A valine on a helix of the target sits at the heart of this binding site, met by two small hydrophobic side chains of the binder. The target is an ABM domain-containing protein from Gammaproteobacteria, and the binder is a nanobody (VHH).

Target sequence: MIKVIIERMIADGMESTYDEAIKNTLSAMVAAHGYVSGATYKDAKDSNHRVIITNWQSLQAWTTWSKSDERERVIGSIRPILTQPEKFTILTA

Starting nanobody: QLQLVESGGGLVQAGGSMRLSCAASRNIGGYELGWHRQAPGKQRELVAKIYGGITDYADSVKGRFTISRDNTKNTVYLQMNSLKVEDTAVYYCAAVDFEEWRAYWGQGTQVTVSS

This is the structural model for those sequences.
Amino acid sequence: MIKVIIERMIADGMESTYDEAIKNTLSAMVAAHGYVSGATYKDAKDSNHRVIITNWQSLQAWTTWSKSDERERVIGSIRPILTQPEKFTILTA
Amino acid sequence: QLQLVESGGGLVQAGGSMRLSCAASRNIGGYELGWHRQAPGKQRELVAKIYGGITDYADSVKGRFTISRDNTKNTVYLQMNSLKVEDTAVYYCAAVDFEEWRAYWGQGTQVTVSS
């Protein structure tokens, strides 16, 4: 089991648009093979800094999802809202 | 724990119609509900989903399939019309919990479309 931390910086004023758009991404991700669990958080010092913590059965499961056509399709509505690229941190126990 | 049970699958001739049902063990009002399918040798794919009165369909089924739900019966349906051999697959009912970031799955029901 591995943990993947995803960090996103939302453009000021785009918070409601992001919150709606993330549902499509969430809908696809939770259906992916090897997804285990996840949750989203706001940085207490900057609510536009969003941190997502996910758990996956294996690195291969995450890699397959992260490179999938399905992820590319659903993430497209989120990327224009971000002020910088997503940051991924992959953790093992 | 949410349990989902599909019914209504079976054998049908091409051009025919079939309705799948999915009974949920509790209130479905807060979930995104959907149908996925997996054909032999292929990856599981989204067929249709419904959330907050908004529906979305795979391009391959638009105009032929209709997803609907009855919250009073805790049931979601897939009406499949103008069936093609290519629709042959195991069909799975799914419910997405946006608060807990997880999906619940049924066991699947076989749909076989013969020419």
């Amino acid at each position: 089991m591995i943990k993947v931390i995803i960090e996103r910086m939302i453009a000021d004023g785009m918070e409601s648009t992001y919150d709606e758009a993330i549902k499509n991404t969430l809908s696809a991700m939770v259906a992916a093979h090897g997804y285990v669990s996840g949750a989203t958080y706001k940085d207490a010092k900057d609510s536009n800094h969003r941190v997502i913590i996910t758990n996956w059965q294996s690195l291969q499961a995450w890699t397959t999802w992260s490179k999938s056509d399905e992820r590319e399709r659903v993430i497209g509505s989120i990327r224009p809202i971000l002020t910088q690229p997503e940051k991924f941190t992959i953790l093992t126990a | 724990q949410l349990q989902l049970v599909e019914s209504g699958g079976g054998l049908v001739q091409a051009g025919g119609s079939m309705r799948l049902s999915c009974a949920a063990s509790r209130n479905i009002g807060g979930y995104e509900l959907g149908w996925h399918r997996q054909a032999p040798g292929k990856q599981r794919e989204l067929v249709a989903k419904i959330y907050g009165g908004i529906t979305d369909y795979a391009d391959s089924v638009k105009g032929r399939f209709t997803i609907s739900r009855d919250n009073t019966k805790n049931t979601v349906y897939l009406q499949m019309n103008s069936l093609k051999v290519e629709d042959t697959a195991v069909y799975y009912c799914a419910a997405v919990d946006f608060e807990e970031w997880r999906a619940y799955w049924g066991q699947g029901t076989q749909v076989t479309v013969s020419s």

Residues are numbered sequentially along each chain, not by an antibody scheme. That valine is target V30, and its partners are binder V96 and A103 in CDR3. The site follows the target helix from K23 to A31, then takes in loop residue Y35 and the strand from G38 to T40.

All structures and binding outcomes here come from computation, not measurement. Each mutant of the binder is compared with the parent, meaning the best design so far, and its substitutions are carried forward only if it becomes the new parent.

## Mutant 1: D97S

What does D97S do in CDR3?

Prediction: The mutant is expected to be a stronger binder and becomes the parent. Neither aspartate nor serine keeps a lasting contact with the target, so the contacts do not explain the gain. Removing the charge may affect the loop itself.

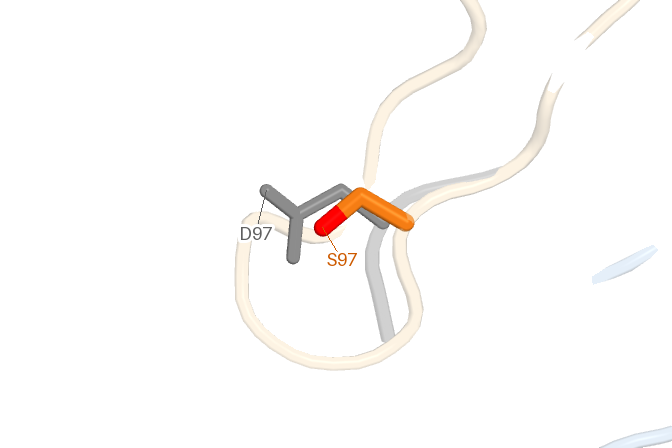
D97S, with the old side chain gray and the new one orange; target residues, blue in close-ups, are too distant to appear here. The close-ups each come from a single predicted structure, whose polar contacts are dashed; the description keeps to bonds found in a majority of the models.

## Mutant 2: F98T

How does F98T, a smaller and more polar residue in CDR3, fare?

Prediction: The modelled interaction gets much weaker. Phenylalanine lies against target K23 and L26, whereas threonine reaches only L26. The ring probably covers a nonpolar patch, formed by the leucine and the lysine's carbon chain, that threonine cannot span.

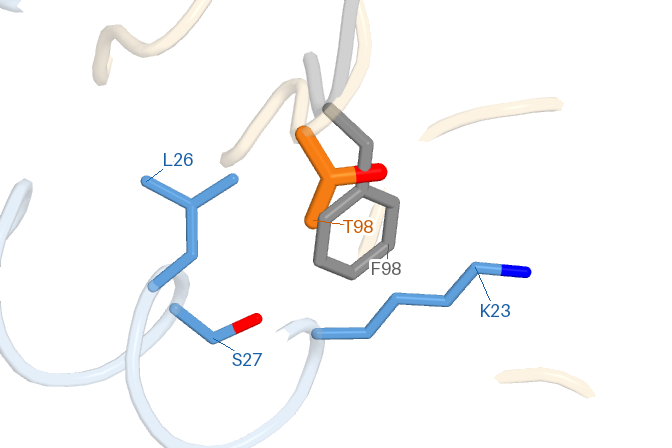
F98T beside target K23, L26 and S27.

## Mutant 3: R102K

What follows from R102K, which exchanges one positive CDR3 residue for another?

Prediction: The substitution is predicted to be neutral, and the parent stays. Both side chains only graze target V30, so arginine seems to offer nothing here that lysine lacks.

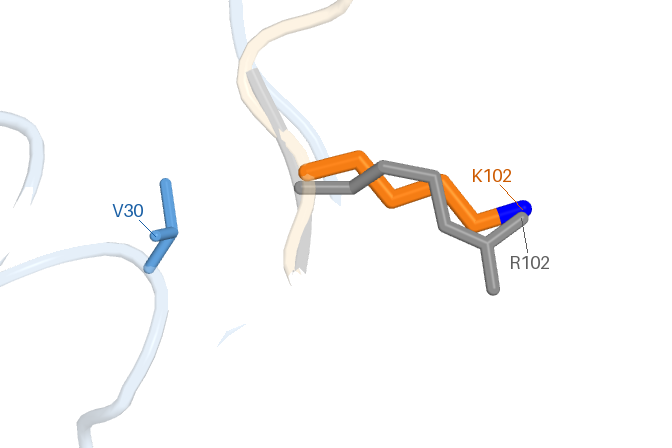
R102K near target V30.

## Mutant 4: E32G

What happens when E32G removes a side chain from CDR1?

Prediction: The modelled interaction is about unchanged, and E32 stays. Glycine gives up the hydrogen bond to target S27, and binder R44 loses its bond to the backbone of target A31. Meanwhile, binder K49 gains a hydrogen bond to target N24, and binder Y51 both bonds to and rests against target K23. These gains may offset the losses.

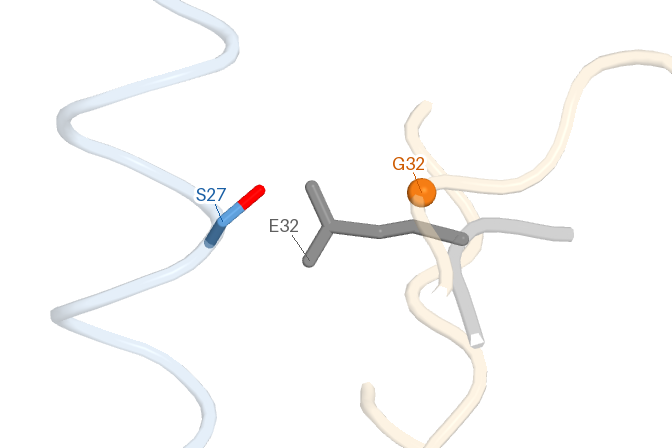
E32G next to target S27.

## Mutant 5: W101V

W101V trades a large aromatic in CDR3 for a small branched side chain. What is the effect?

Prediction: This mutant is superior by the score and becomes the parent. Tryptophan touches target L26, M29, G38, A39, T40 and I52. Valine retains only G38 and A39, along with the backbone hydrogen bond to target Y35.

Elsewhere, binder K49 gains its hydrogen bond to target N24, and binder Y51 settles against target K23. A compact residue at the strand may let the nanobody sit better along the helix.

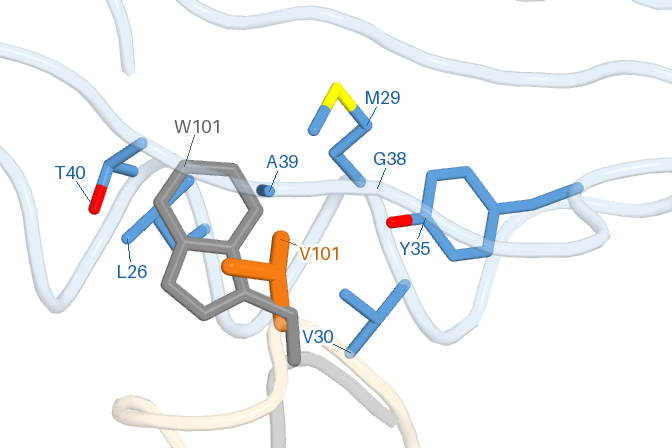
W101V among target L26, M29, V30, Y35, G38, A39 and T40.

## Mutant 6: K49L

How does the design respond to K49L in CDR2?

Prediction: A weaker binder is expected. Lysine donates a hydrogen bond to target N24, while leucine has no donor in its side chain and merely brushes target S27. This polar part of the helix appears to suit a long side chain with a polar tip.

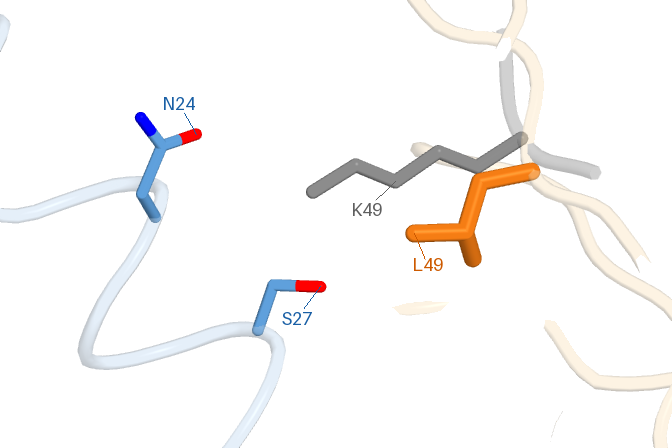
K49L with target N24 and S27.

## Mutant 7: V101P

What comes of placing proline in CDR3 with V101P?

Prediction: The substitution is predicted to be harmful. Proline preserves the backbone hydrogen bond to target Y35 and the packing against G38 and A39, and it adds target L26 and V30. The contacts therefore do not explain the loss, though proline's restricted backbone may strain the loop.

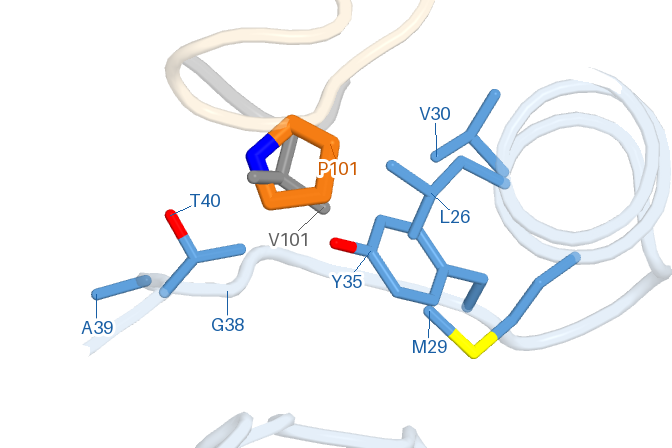
V101P amid target L26, M29, V30, Y35, G38, A39 and T40.

## Mutant 8: K49Y+V96H+V101Y+R102M

What does K49Y+V96H+V101Y+R102M do across CDR2 and CDR3?

Prediction: The mutant is far inferior by the score, and it cannot be placed reliably on the target. In the parent, K49 bonds to target N24, V96 meets target V30, V101 lies on the strand, and R102 skims target V30 and Y35. Bulky rings at the first three positions could disrupt the fit, but no single substitution can be blamed.

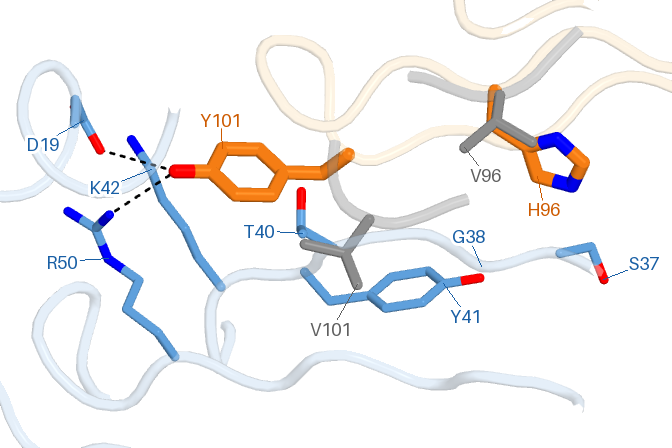
V101Y+V96H, with the old binder laid onto the new pose, near target D19, S37, G38, T40, Y41, K42 and R50.

## Mutant 9: A103Y

A103Y replaces a methyl group in CDR3 with an aromatic side chain. How does it fare?

Prediction: It is predicted to be strongly deleterious. Alanine fits against target V30, whereas the tyrosine mutant has no dependable binding arrangement. The likely reason is that the chains approach too closely here to admit a ring.

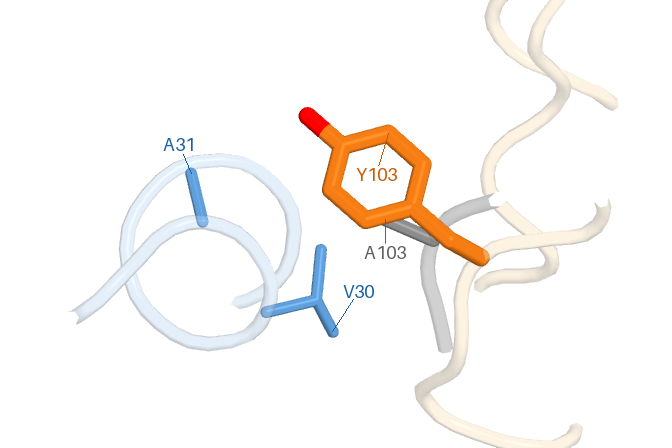
A103Y beside target V30 and A31.

## Mutant 10: V101F

Where does V101F in CDR3 leave the design?

Prediction: The mutant is expected to be a much weaker binder. Phenylalanine keeps valine's contacts with target Y35, G38 and A39 and extends to target L26, M29 and I52. Tryptophan reaches these too and also trails valine, which suggests that fitting an aromatic ring here has a cost the contacts do not reveal.

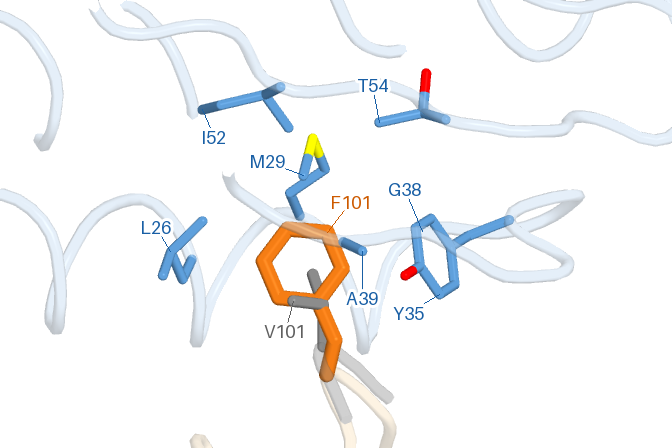
V101F with target L26, M29, Y35, G38, A39, I52 and T54.

## Mutant 11: E32D+Y51I+V96E+A103D

What results from E32D+Y51I+V96E+A103D, which alters all three CDRs?

Prediction: The modelled interaction gets far weaker, and the binder's placement becomes uncertain. In the parent, E32 bonds to target S27, Y51 leans on target K23, and V96 and A103 meet target V30. Carboxylates beside that nonpolar valine are a plausible problem, because burying charge is costly, but this mutant does not separate the four effects.

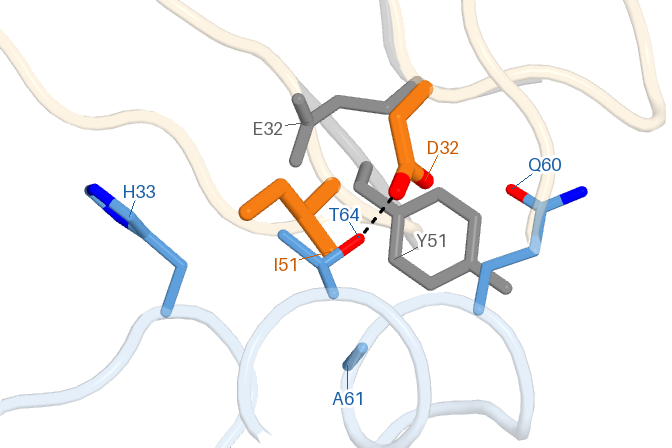
Y51I+E32D, with the old binder overlaid on the new pose, near target H33, Q60, A61 and T64.

## Mutant 12: I28V+G29R+I54V+R102K

How does I28V+G29R+I54V+R102K, also spread over the three CDRs, compare with the parent?

Prediction: The combination is predicted to be beneficial, and all four substitutions pass into the new parent. Binder positions 28 and 29 in CDR1 and 54 in CDR2 have no persistent target contact before or after. At binder position 102, arginine lightly touches target V30 and Y35, and lysine only V30. The contacts leave the gain unexplained, and no one substitution earns the credit; R102K alone is neutral in an earlier parent.

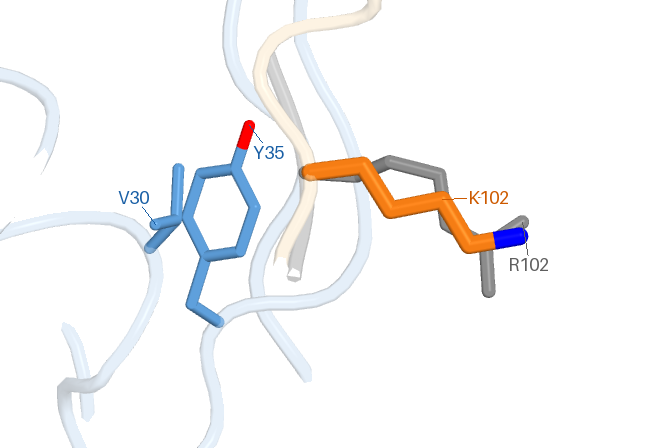
R102K near target V30 and Y35.

## Mutant 13: V101F

What does V101F do in this new parent?

Prediction: It is again far inferior by the score. Phenylalanine once more adds target L26, M29 and I52 to the contacts valine makes. The same result in two backgrounds suggests that the penalty belongs to this CDR3 position.

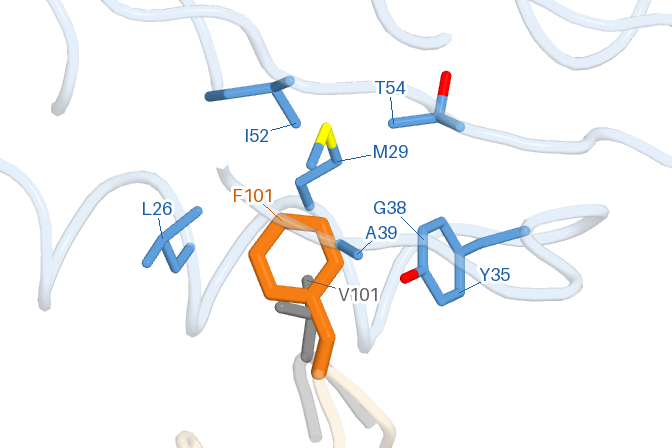
V101F surrounded by target L26, M29, Y35, G38, A39, I52 and T54.

## Mutant 14: A103W

What is the effect of A103W in CDR3?

Prediction: A far weaker binder is expected. Alanine's contact with target V30 gives way to a complex that cannot be modelled with confidence. Together with A103Y, this points to a tight space that suits a small side chain.

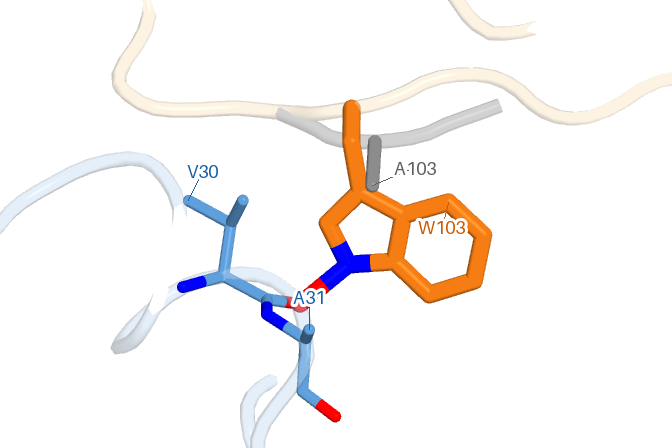
A103W next to target V30 and A31.

## Mutant 15: E32D

E32D shortens an acidic CDR1 side chain by one carbon. What does it do alone?

Prediction: It is predicted to be very harmful. Aspartate still hydrogen-bonds to target S27, but binder V96 replaces binder F98 in packing against that serine, and binder R44 loses its bond to the backbone of target A31.

The neutral E32G also loses the R44 bond, so that loss is not a sufficient explanation. Perhaps a charge held closer to the backbone forces an awkward fit that both glutamate and glycine avoid.

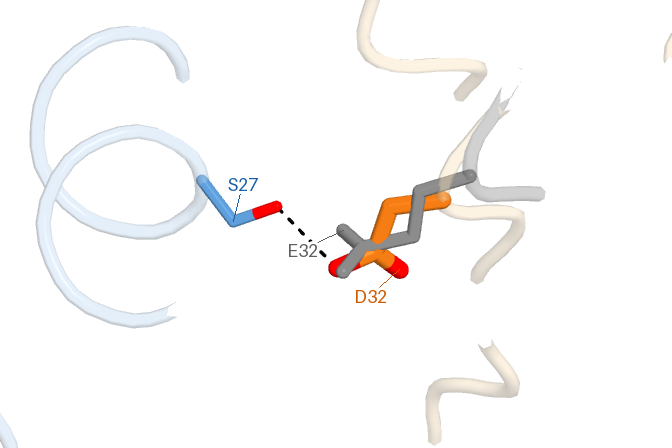
E32D beside target S27.

## Mutant 16: K102L

What happens when K102L makes this CDR3 position hydrophobic?

Prediction: The substitution is predicted to be harmless, with no clear gain, so K102 stays. Lysine grazes target V30, and leucine makes similarly faint contact with target V30, Y35 and V36. The position appears peripheral enough to accept either chemistry.

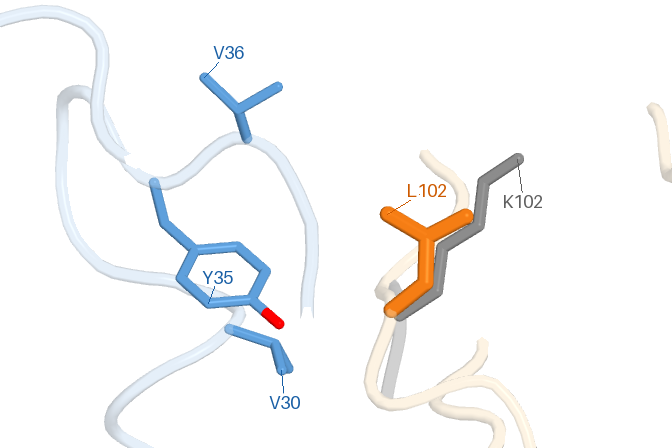
K102L with target V30, Y35 and V36.

## Mutant 17: D56E

How does D56E, a longer acidic residue in CDR2, perform?

Prediction: The mutant is about level by the score and is not kept. Aspartate has no stable target partner, while glutamate forms a salt bridge with target R73. Such a bridge may repay little more than the cost of shedding water and immobilizing flexible side chains.

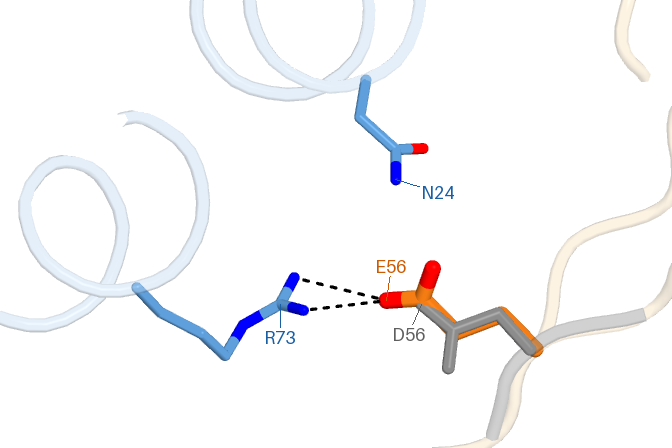
D56E with target N24 and R73.

## Mutant 18: V101L

What follows from V101L, a larger aliphatic residue in CDR3?

Prediction: The modelled interaction stays about as strong, and V101 remains. Leucine holds the contacts with target Y35, G38 and A39 and adds target L26 and V30. There seems to be room for a flexible aliphatic side chain, though no reward for its extra reach.

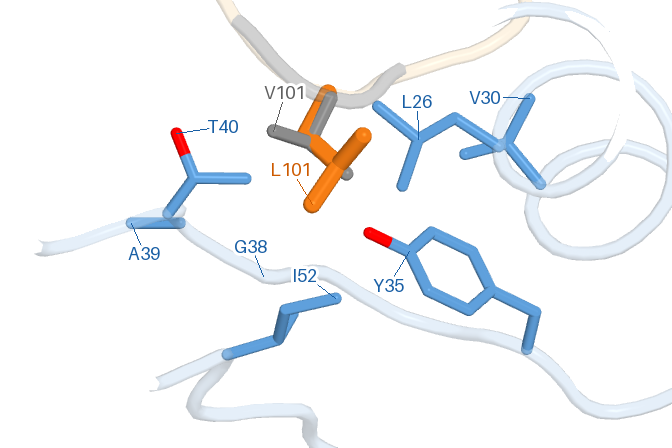
V101L among target L26, V30, Y35, G38, A39, T40 and I52.

## Mutant 19: V101D

V101D puts an acid of roughly valine's size into CDR3. What is the outcome?

Prediction: It is predicted to be highly deleterious. The binder shifts, losing the backbone hydrogen bond to target Y35 and the packing against G38 and A39, and aspartate only just reaches target T40. A charge is probably hard to bury against this nonpolar stretch of strand.

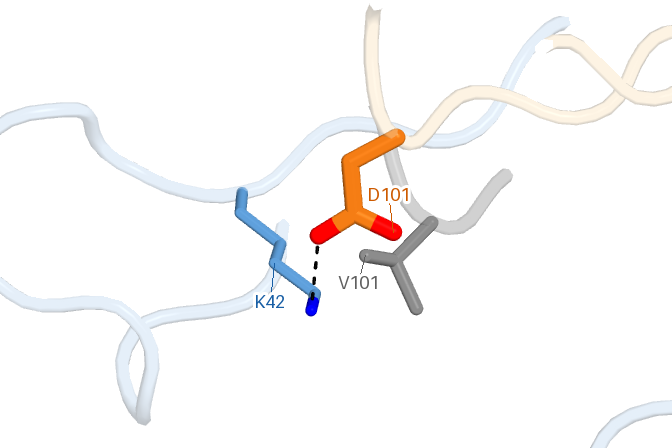
V101D, with the old binder superimposed on the new pose, near target K42.

## The final design and what the target wants

The best design is mutant 12, which carries I28V+G29R+I54V+D97S+W101V+R102K relative to the start. It is expected to be a much stronger binder than the starting nanobody, and its interface is predicted with confidence.

Final nanobody: QLQLVESGGGLVQAGGSMRLSCAASRNVRGYELGWHRQAPGKQRELVAKIYGGVTDYADSVKGRFTISRDNTKNTVYLQMNSLKVEDTAVYYCAAVSFEEVKAYWGQGTQVTVSS

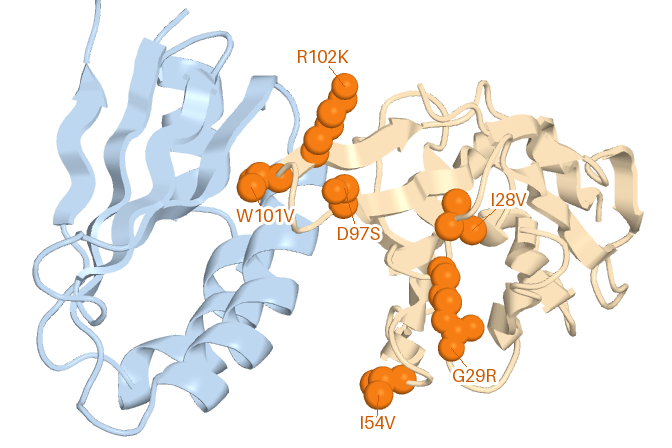
The final complex, with the target pale blue, the binder pale orange and the side chains that differ from the start as orange spheres.

The predictions favor a hydrophobic CDR3 surface with side chains sized to each spot. Binder position 98 does better with phenylalanine than threonine, the ring covering target K23, L26 and S27. Small nonpolar residues, binder V96 and A103, meet target V30. Binder position 101 does best with valine or leucine, lying against target G38 and A39 while its backbone bonds to target Y35.

Around this core, the predictions favor keeping binder K49 for its hydrogen bond to target N24. Binder E32 bonds to target S27, although glycine serves about as well in an earlier parent. Binder Y51 rests on target K23, and framework residues R44 and W105 engage target A31, but none of these three is tested alone. Binder position 102 accepts arginine, lysine or leucine, and position 56 accepts either acid.

In the binder, the predictions argue against aromatic rings at 101 and 103, proline or aspartate at 101, leucine at 49 and aspartate at 32. Acids facing target V30 are also suspect, though they are tried only in combination. Above all, they favor a compact nonpolar fit along the target's helix and strand over side chains that simply touch more of it.